# Editing a nanobody against 7,8-dihydroneopterin aldolase

The target is bacterial 7,8-dihydroneopterin aldolase.

Target sequence: MTDKIIIQGLKTQCVIGDYEWERKRPQAVILNLELECDCKPAGLKDALEAGMVDYSQVTEKVLGFIETSSFHLIEALAEQVAHLCLNNFDIQGIRLRLSKPAALRATETVSVEIYRRKQ

Starting nanobody, numbered sequentially along the chain: QVQLVESGGGLVQPGGSLRLSCAASGFTVRSNLMYWVRQAPGKGPEWLSHMSRYLGPTKYTDSVKGRFTISRDNAKNTLYLQMNSLKPDDTAVYYCVAPDSEDPQLYYWGQGTQVTVSS

The two are predicted to dock like this:
């Protein structure tokens, strides 16, 4: 599948990280998503029908999930976001990059990038 | 201009209840992530509870879970904290907090409302 919907710079907060101080306060996270799906039907109709991928619904579900999560690892949060999208939307695959502030002052951010396909 | 105004604090005996309100202007409570934070004398801020802007349950720290309930009234653009079974350790200034929509590392804070739990 070469078509995709791209959602860049999705910003929110959640508890994320393994240090004790990270467990007690929210941290900003930034998410970039690429959703592999067939864009032609919606494009030809100039309309979204039931079952078509609606990026507003993707955004709402992903934000709600992240905002109530408290994973220790960004890899775990990323995996669960990918799983959420594959199970709730008609997409063939998802690429995502998830960033948080680094716990150590030597760097500004730490990110994970993953790709998952529907099986 | 974003403004958050807390009210409902006061003096209460142990075991008592209070309901705090946070009236918001300059943004919509329904569409923003919102927190209650308290700061007791000599302690750092404690992020007690938040309400997700879309889906998912609220989250509470262990010290208040089962005793405090966060809620909102979208028609009044107001966030609430129902505090039951109050203890002397709950004595603090309580703040309503919301992240900035453009820079999620920045937060708007209300002026706070004092809650004192004493015999």
């Amino acid at each position: 599948m070469t078509d995709k919907i791209i959602i860049q710079g999705l910003k929110t907060q959640c508890v994320i990280g393994d240090y004790e101080w990270e467990r007690k306060r929210p941290q900003a996270v930034i998410l970039n998503l690429e959703l592999e799906c067939d864009c032609k039907p919606a494009g030809l109709k100039d309309a979204l029908e039931a079952g078509m991928v609606d990026y507003s619904q993707v955004t709402e579900k992903v934000l709600g999930f992240i905002e109530t999560s408290s994973f220790h690892l960004i890899e775990a949060l990323a995996e669960q976001v990918a799983h959420l999208c594959l199970n709730n939307f008609d997409i063939q695959g998802i690429r995502l990059r998830l960033s948080k502030p680094a716990a150590l002052r030597a760097t500004e951010t730490v990110s994970v990038e993953i790709y998952r396909r529907k099986q | 201009q974003v403004q958050l105004v807390e009210s409902g604090g006061g003096l209460v005996q142990p075991g008592g209840s209070l309901r705090l309100s946070c009236a918001a202007s300059g943004f919509t409570v329904r569409s923003n992530l919102m927190y209650w934070v308290r700061q007791a004398p000599g302690k750092g801020p404690e992020w007690l509870s938040h309400m997700s802007r879309y889906l998912g349950p609220t989250k509470y720290t262990d010290s208040v879970k089962g005793r405090f309930t966060i809620s909102r009234d979208n028609a009044k653009n107001t966030l609430y904290l129902q505090m039951n079974s109050l203890k002397p350790d709950d004595t603090a200034v309580y703040y309503c907090v919301a992240p900035d929509s453009e820079d999620p590392q920045l937060y708007y804070w209300g002026q706070g409302t004092q809650v004192t739990v004493s015999s």

All structures and changes in binding described here come from computation, and none has been measured.

## The CDR2 and CDR3 loops

Q: How does the starting design respond to R53Y/Y54F in CDR2 together with P104S in CDR3?

A: The predicted effect is strongly negative, and the starting design is kept. The variant cannot be placed reliably on the target, so only the old contacts offer clues. Binder R53 forms a salt bridge with target E67 and hydrogen bonds to K11, T12 and E67. Binder Y54 rests against target E60 and L63, while P104 lies against K11 and A28 and hydrogen-bonds to Q13 through its backbone. Losing the arginine's charge is a plausible cause, but no single edit can be blamed.

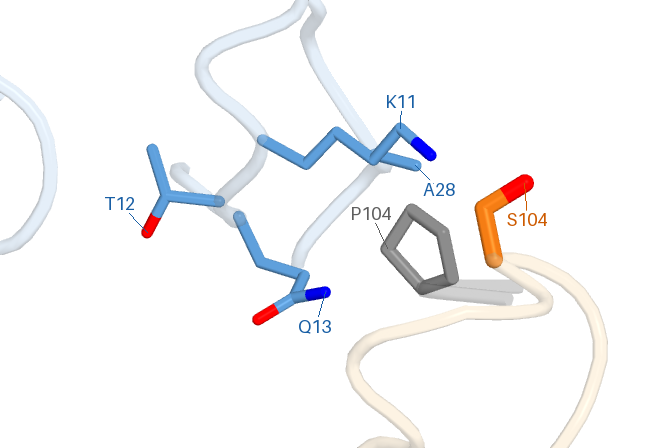
P104S, with the variant laid onto the earlier design's pose near target K11, T12, Q13 and A28, showing the old side chain in gray, the new one in orange and the target in blue. Here and below, any dashes link polar atoms that lie close in one sampled model; some don't hold up in repeat predictions, and the text doesn't count them.

Q: What does P57I do in CDR2?

A: It is predicted to boost binding greatly, and the variant becomes the best design so far. Proline touches only target T68, whereas isoleucine also reaches G64. Glycine leaves the helix surface open, and a branched hydrophobic side chain probably covers it well. The gain comes even though binder S52 loses its hydrogen bond to target E67.

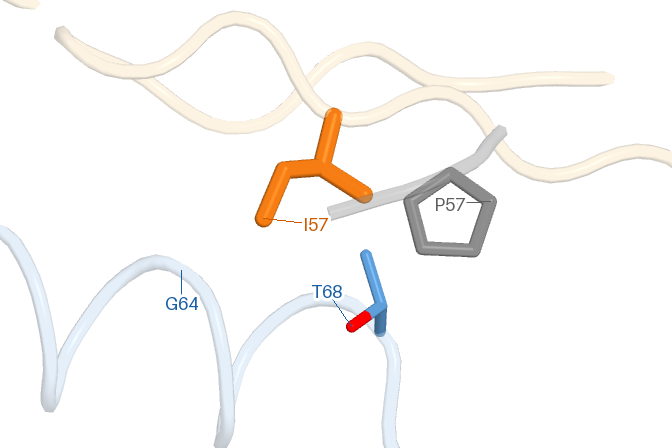
P57I beside target G64 and T68.

Q: With I57 in place, how does the CDR2 edit Y54M fare?

A: The modelled interaction gets weaker, so Y54 stays. Tyrosine spans E60 and L63 on the target helix, but methionine retains only E60. A slim, flexible chain seems to cover this patch less well than a broad ring.

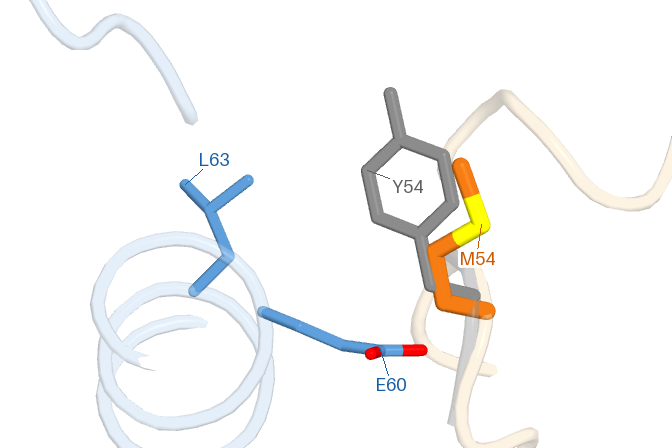
Y54M beside target E60 and L63.

Q: What follows from P99R/S101T/E102D in CDR3?

A: This variant is a far poorer predicted binder and is dropped. In the best design so far, binder P99 sits against target Q13, S101 grazes K11, and the backbone of E102 hydrogen-bonds to K11. The variant has no dependable modelled placement to compare with this. A bulky arginine might crowd Q13 or reshape the loop, but the effects of the edits cannot be separated.

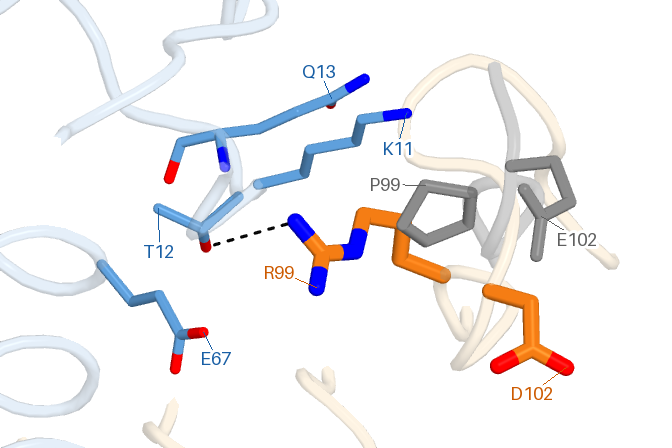
P99R and E102D with target K11, T12, Q13 and E67.

Q: What is the effect of S52N in CDR2?

A: It underperforms in silico, and serine is retained. Both side chains touch target E67, but the neighbors change. Binder R53 loses its backbone hydrogen bond to E67, Y54 leaves target L63, and I57 leaves G64. The larger asparagine appears to disturb how the whole loop sits on the helix.

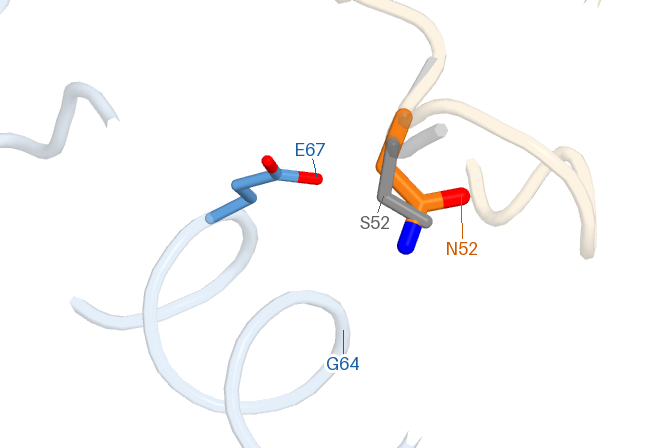
S52N beside target G64 and E67.

## Around target Q13 and the end of the helix

Q: What happens when H50R in CDR2 is combined with Q105Y/Y107N in CDR3?

A: The modelled interaction gets much stronger, and all three edits are carried forward. Histidine at binder position 50 hydrogen-bonds only to the backbone of target E67. Arginine keeps that bond, adds bonds to the S69 backbone and to S70, and lies against V15 and T68. Its long reach and hydrogen-bond donors suit the exposed carbonyls typical of a helix end.

In CDR3, Y105 settles against target A28 and P101, which glutamine only brushed, and N107 turns a simple contact with target Q13 into a hydrogen bond. Binder Y35 also gains a bond to Q13, while E102 loses its backbone bond to K11. Any of the edits may contribute, and this variant cannot divide the credit.

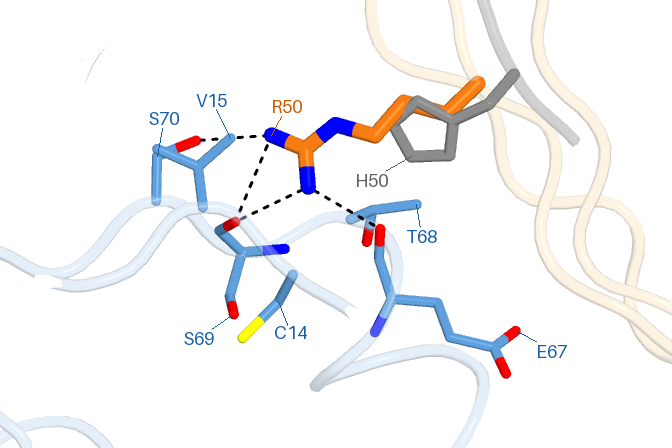
H50R with target C14, V15, E67, T68, S69 and S70.

Q: How does Y54W in CDR2 compare with the new best design so far?

A: Predicted binding is about the same, and Y54 is kept. Tryptophan preserves the contacts with target E60 and L63 and extends to T59, while binder K59 loses contact with target T68. Considered alongside methionine, this suggests that an aromatic ring spanning E60 and L63 is useful and that extra size adds little.

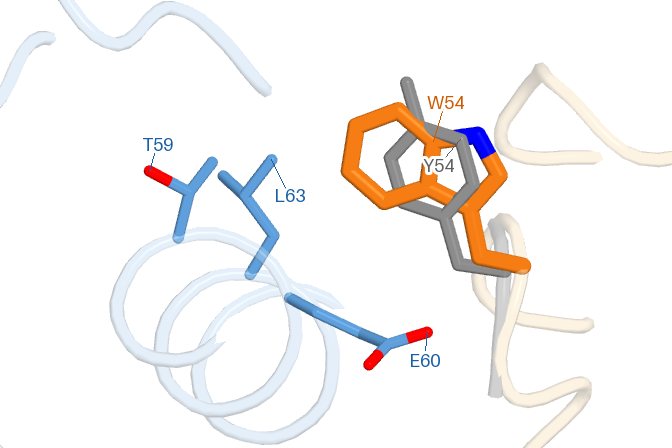
Y54W beside target T59, E60 and L63.

Q: What does the CDR2 edit R50L do?

A: The predicted effect is roughly neutral, and R50 stays. Leucine gives up all of the arginine's hydrogen bonds and only skims target E67 and T68. However, binder K59 now bonds to the target's T68 backbone and to S70. This neighboring lysine may compensate, so a side chain's own contacts can overstate the cost of replacing it.

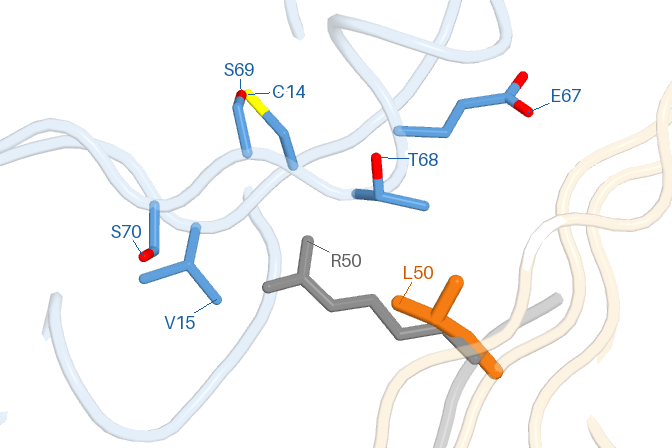
R50L with target C14, V15, E67, T68, S69 and S70.

Q: How does L33S/S52A/L106M, with an edit in each CDR, perform?

A: It underperforms by a wide margin in silico and is set aside. Binder L33 bridges target Q13 and E67, whereas serine reaches only E67. A52 keeps the old contacts with target G64 and E67, and M106 stays at the fringe of Q13, as leucine did. The lost bridge is the most visible explanation, though L33S is not tested alone.

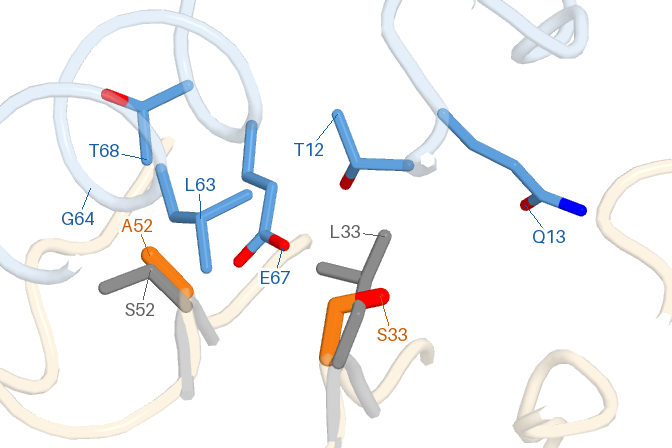
S52A and L33S with target T12, Q13, L63, G64, E67 and T68.

Q: What about R50Q in CDR2?

A: Glutamine makes a poorer predicted binder, so arginine remains. Q50 holds the hydrogen bond to the target's E67 backbone but loses V15, T68, S69 and S70. Binder K59 picks up a bond to the S69 backbone, without the bond to S70 that it makes in the leucine variant. That less complete compensation could explain why glutamine falls behind while leucine does not.

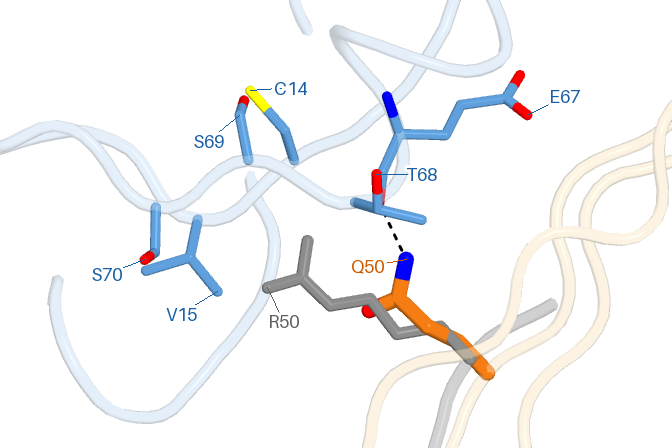
R50Q with target C14, V15, E67, T68, S69 and S70.

## CDR3 at Q13 and CDR2 at T68

Q: What comes of P99A in CDR3?

A: The predicted effect is positive, and A99 joins the best design so far. Proline lies against target Q13, while alanine hardly reaches it, so the contacts do not explain the gain. Removing the proline ring may let the loop settle more comfortably.

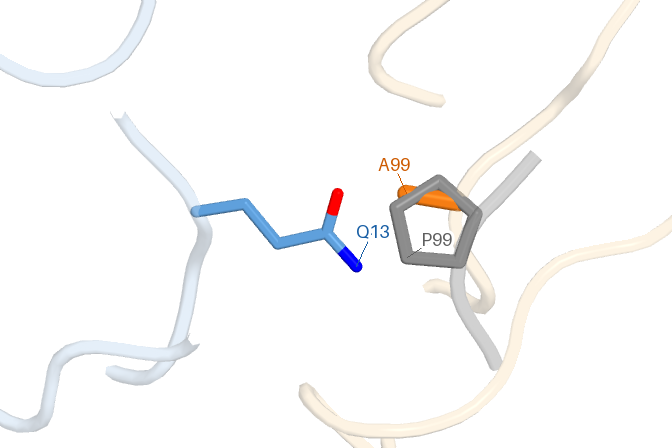
P99A beside target Q13.

Q: Does K59Q in CDR2 change the prediction?

A: Modelled binding is essentially unchanged, and K59 is retained. Lysine and glutamine both rest against target T68. With R50 supplying the nearby hydrogen bonds, the positive charge at binder position 59 appears dispensable.

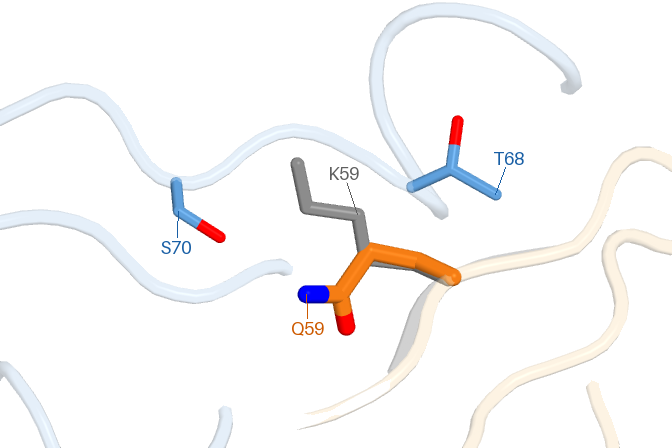
K59Q with target T68 and S70.

Q: How does I57Q in CDR2 fare?

A: It performs about equally in silico, so I57 stays. Glutamine keeps the contact with target G64 but loses T68, and binder Y105 loses target P101. Isoleucine and glutamine both reach G64, which the original proline does not. Covering that spot may therefore matter more than being strictly hydrophobic.

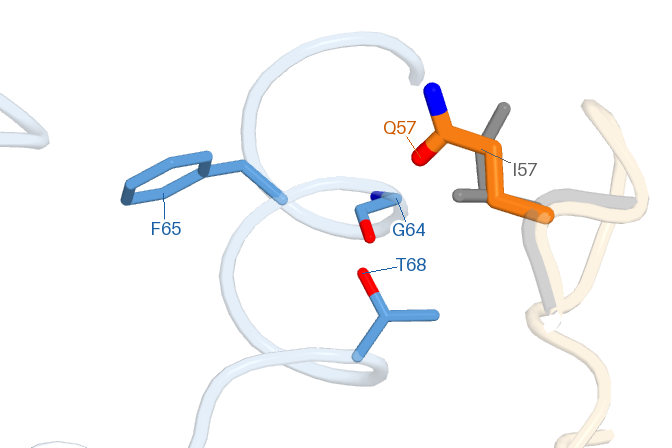
I57Q with target G64, F65 and T68.

## The residues facing target E67

Q: What is the result of L33M in CDR1?

A: The edit is predicted to diminish binding and is not adopted. Methionine touches target Q13 and E67 just as leucine does, but binder S52 loses target G64 and R53 loses its hydrogen bond to T12. Leucine's compact, branched shape probably fits the gap while leaving CDR2 better seated.

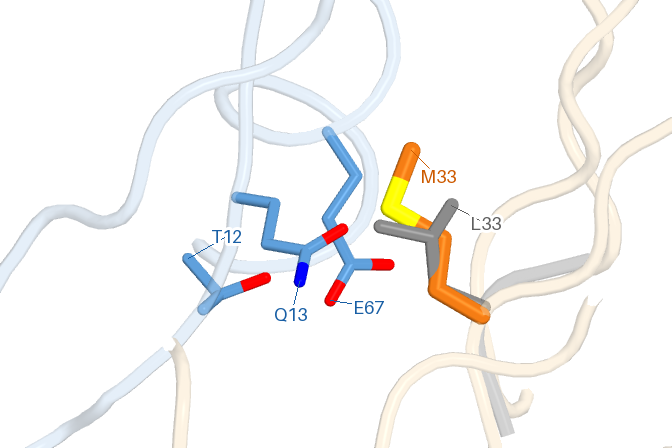
L33M with target T12, Q13 and E67.

Q: What happens with R50H, which restores the original CDR2 residue?

A: The modelled interaction weakens, and R50 is kept. Histidine again bonds only to the target's E67 backbone. Binder K59 gains a bond to the T68 backbone, but neither residue bonds to target S70, and binder S52 loses target G64. This single edit shows that arginine is favored over histidine in the current design, though it says nothing about the separate value of Y105 or N107.

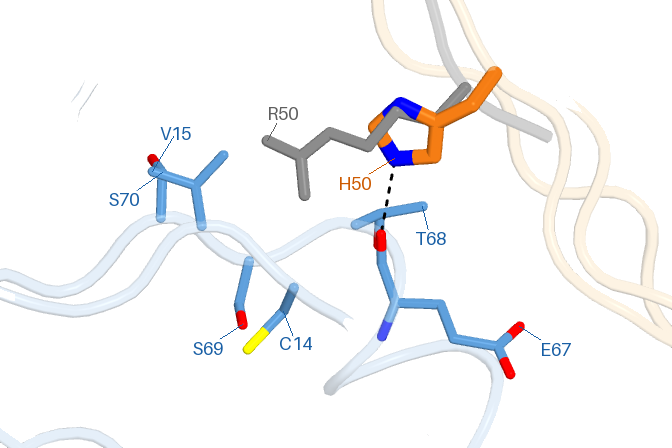
R50H with target C14, V15, E67, T68, S69 and S70.

Q: How does S52I in CDR2 turn out?

A: Its predicted effect is sharply negative, so serine stays. Isoleucine keeps target E67 and trades G64 for T68. Meanwhile binder L33 loses target E67, R50 loses T68, and R53 loses its hydrogen bond to the K11 backbone. As with asparagine, added bulk here seems to displace the surrounding residues.

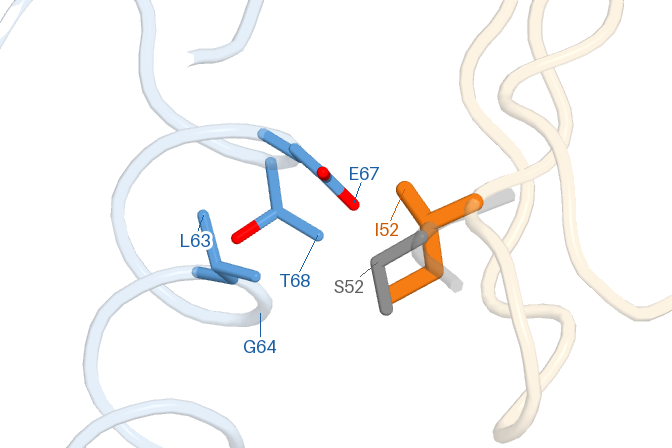
S52I with target L63, G64, E67 and T68.

## The overall best design

The best design carries H50R/P57I/P99A/Q105Y/Y107N. It is a far better predicted binder than the starting nanobody, and its interface is modelled with confidence.

Final sequence: QVQLVESGGGLVQPGGSLRLSCAASGFTVRSNLMYWVRQAPGKGPEWLSRMSRYLGITKYTDSVKGRFTISRDNAKNTLYLQMNSLKPDDTAVYYCVAADSEDPYLNYWGQGTQVTVSS

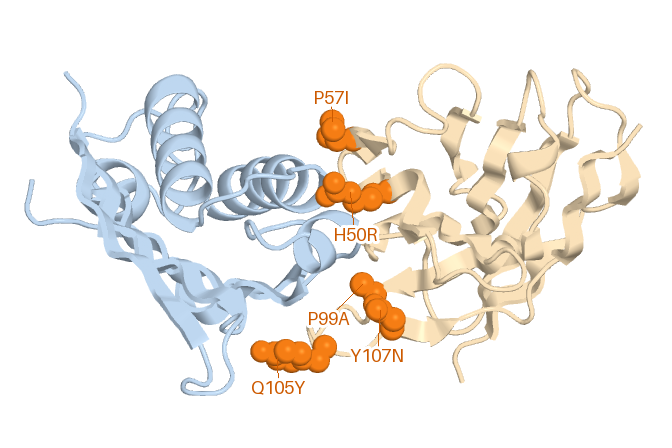
The whole final complex, with the target in pale blue, the binder in pale orange and the side chains that differ from the start as orange spheres.

## What this target wants from a binder

Along the target helix from E60 to T68, the predictions favor close coverage by CDR2: a small serine at binder position 52, tyrosine or tryptophan at 54 across E60 and L63, and isoleucine or glutamine at 57 to reach G64. Binder R53 links target E67 to K11 and T12, although its value is never tested alone. At the helix end, arginine at binder position 50 is favored over histidine or glutamine. Leucine does about as well there, possibly with help from binder K59.

Around target Q13, the predictions favor leucine at binder position 33 and alanine over proline at 99. The best model also has binder Y35 and N107 hydrogen-bonding to Q13, P104 and Y105 covering the strand surface around A28, and Y35 and framework W47 against target P26. Of these, Y105 and N107 are supported only as part of a combined change.

The predictions argue against larger side chains at binder position 52, methionine at 33 or 54, and proline at 57. They also disfavor the combinations R53Y/Y54F/P104S, P99R/S101T/E102D and L33S/S52A/L106M. Overall, they favor side chains that cover the target while leaving their neighbors' contacts in place.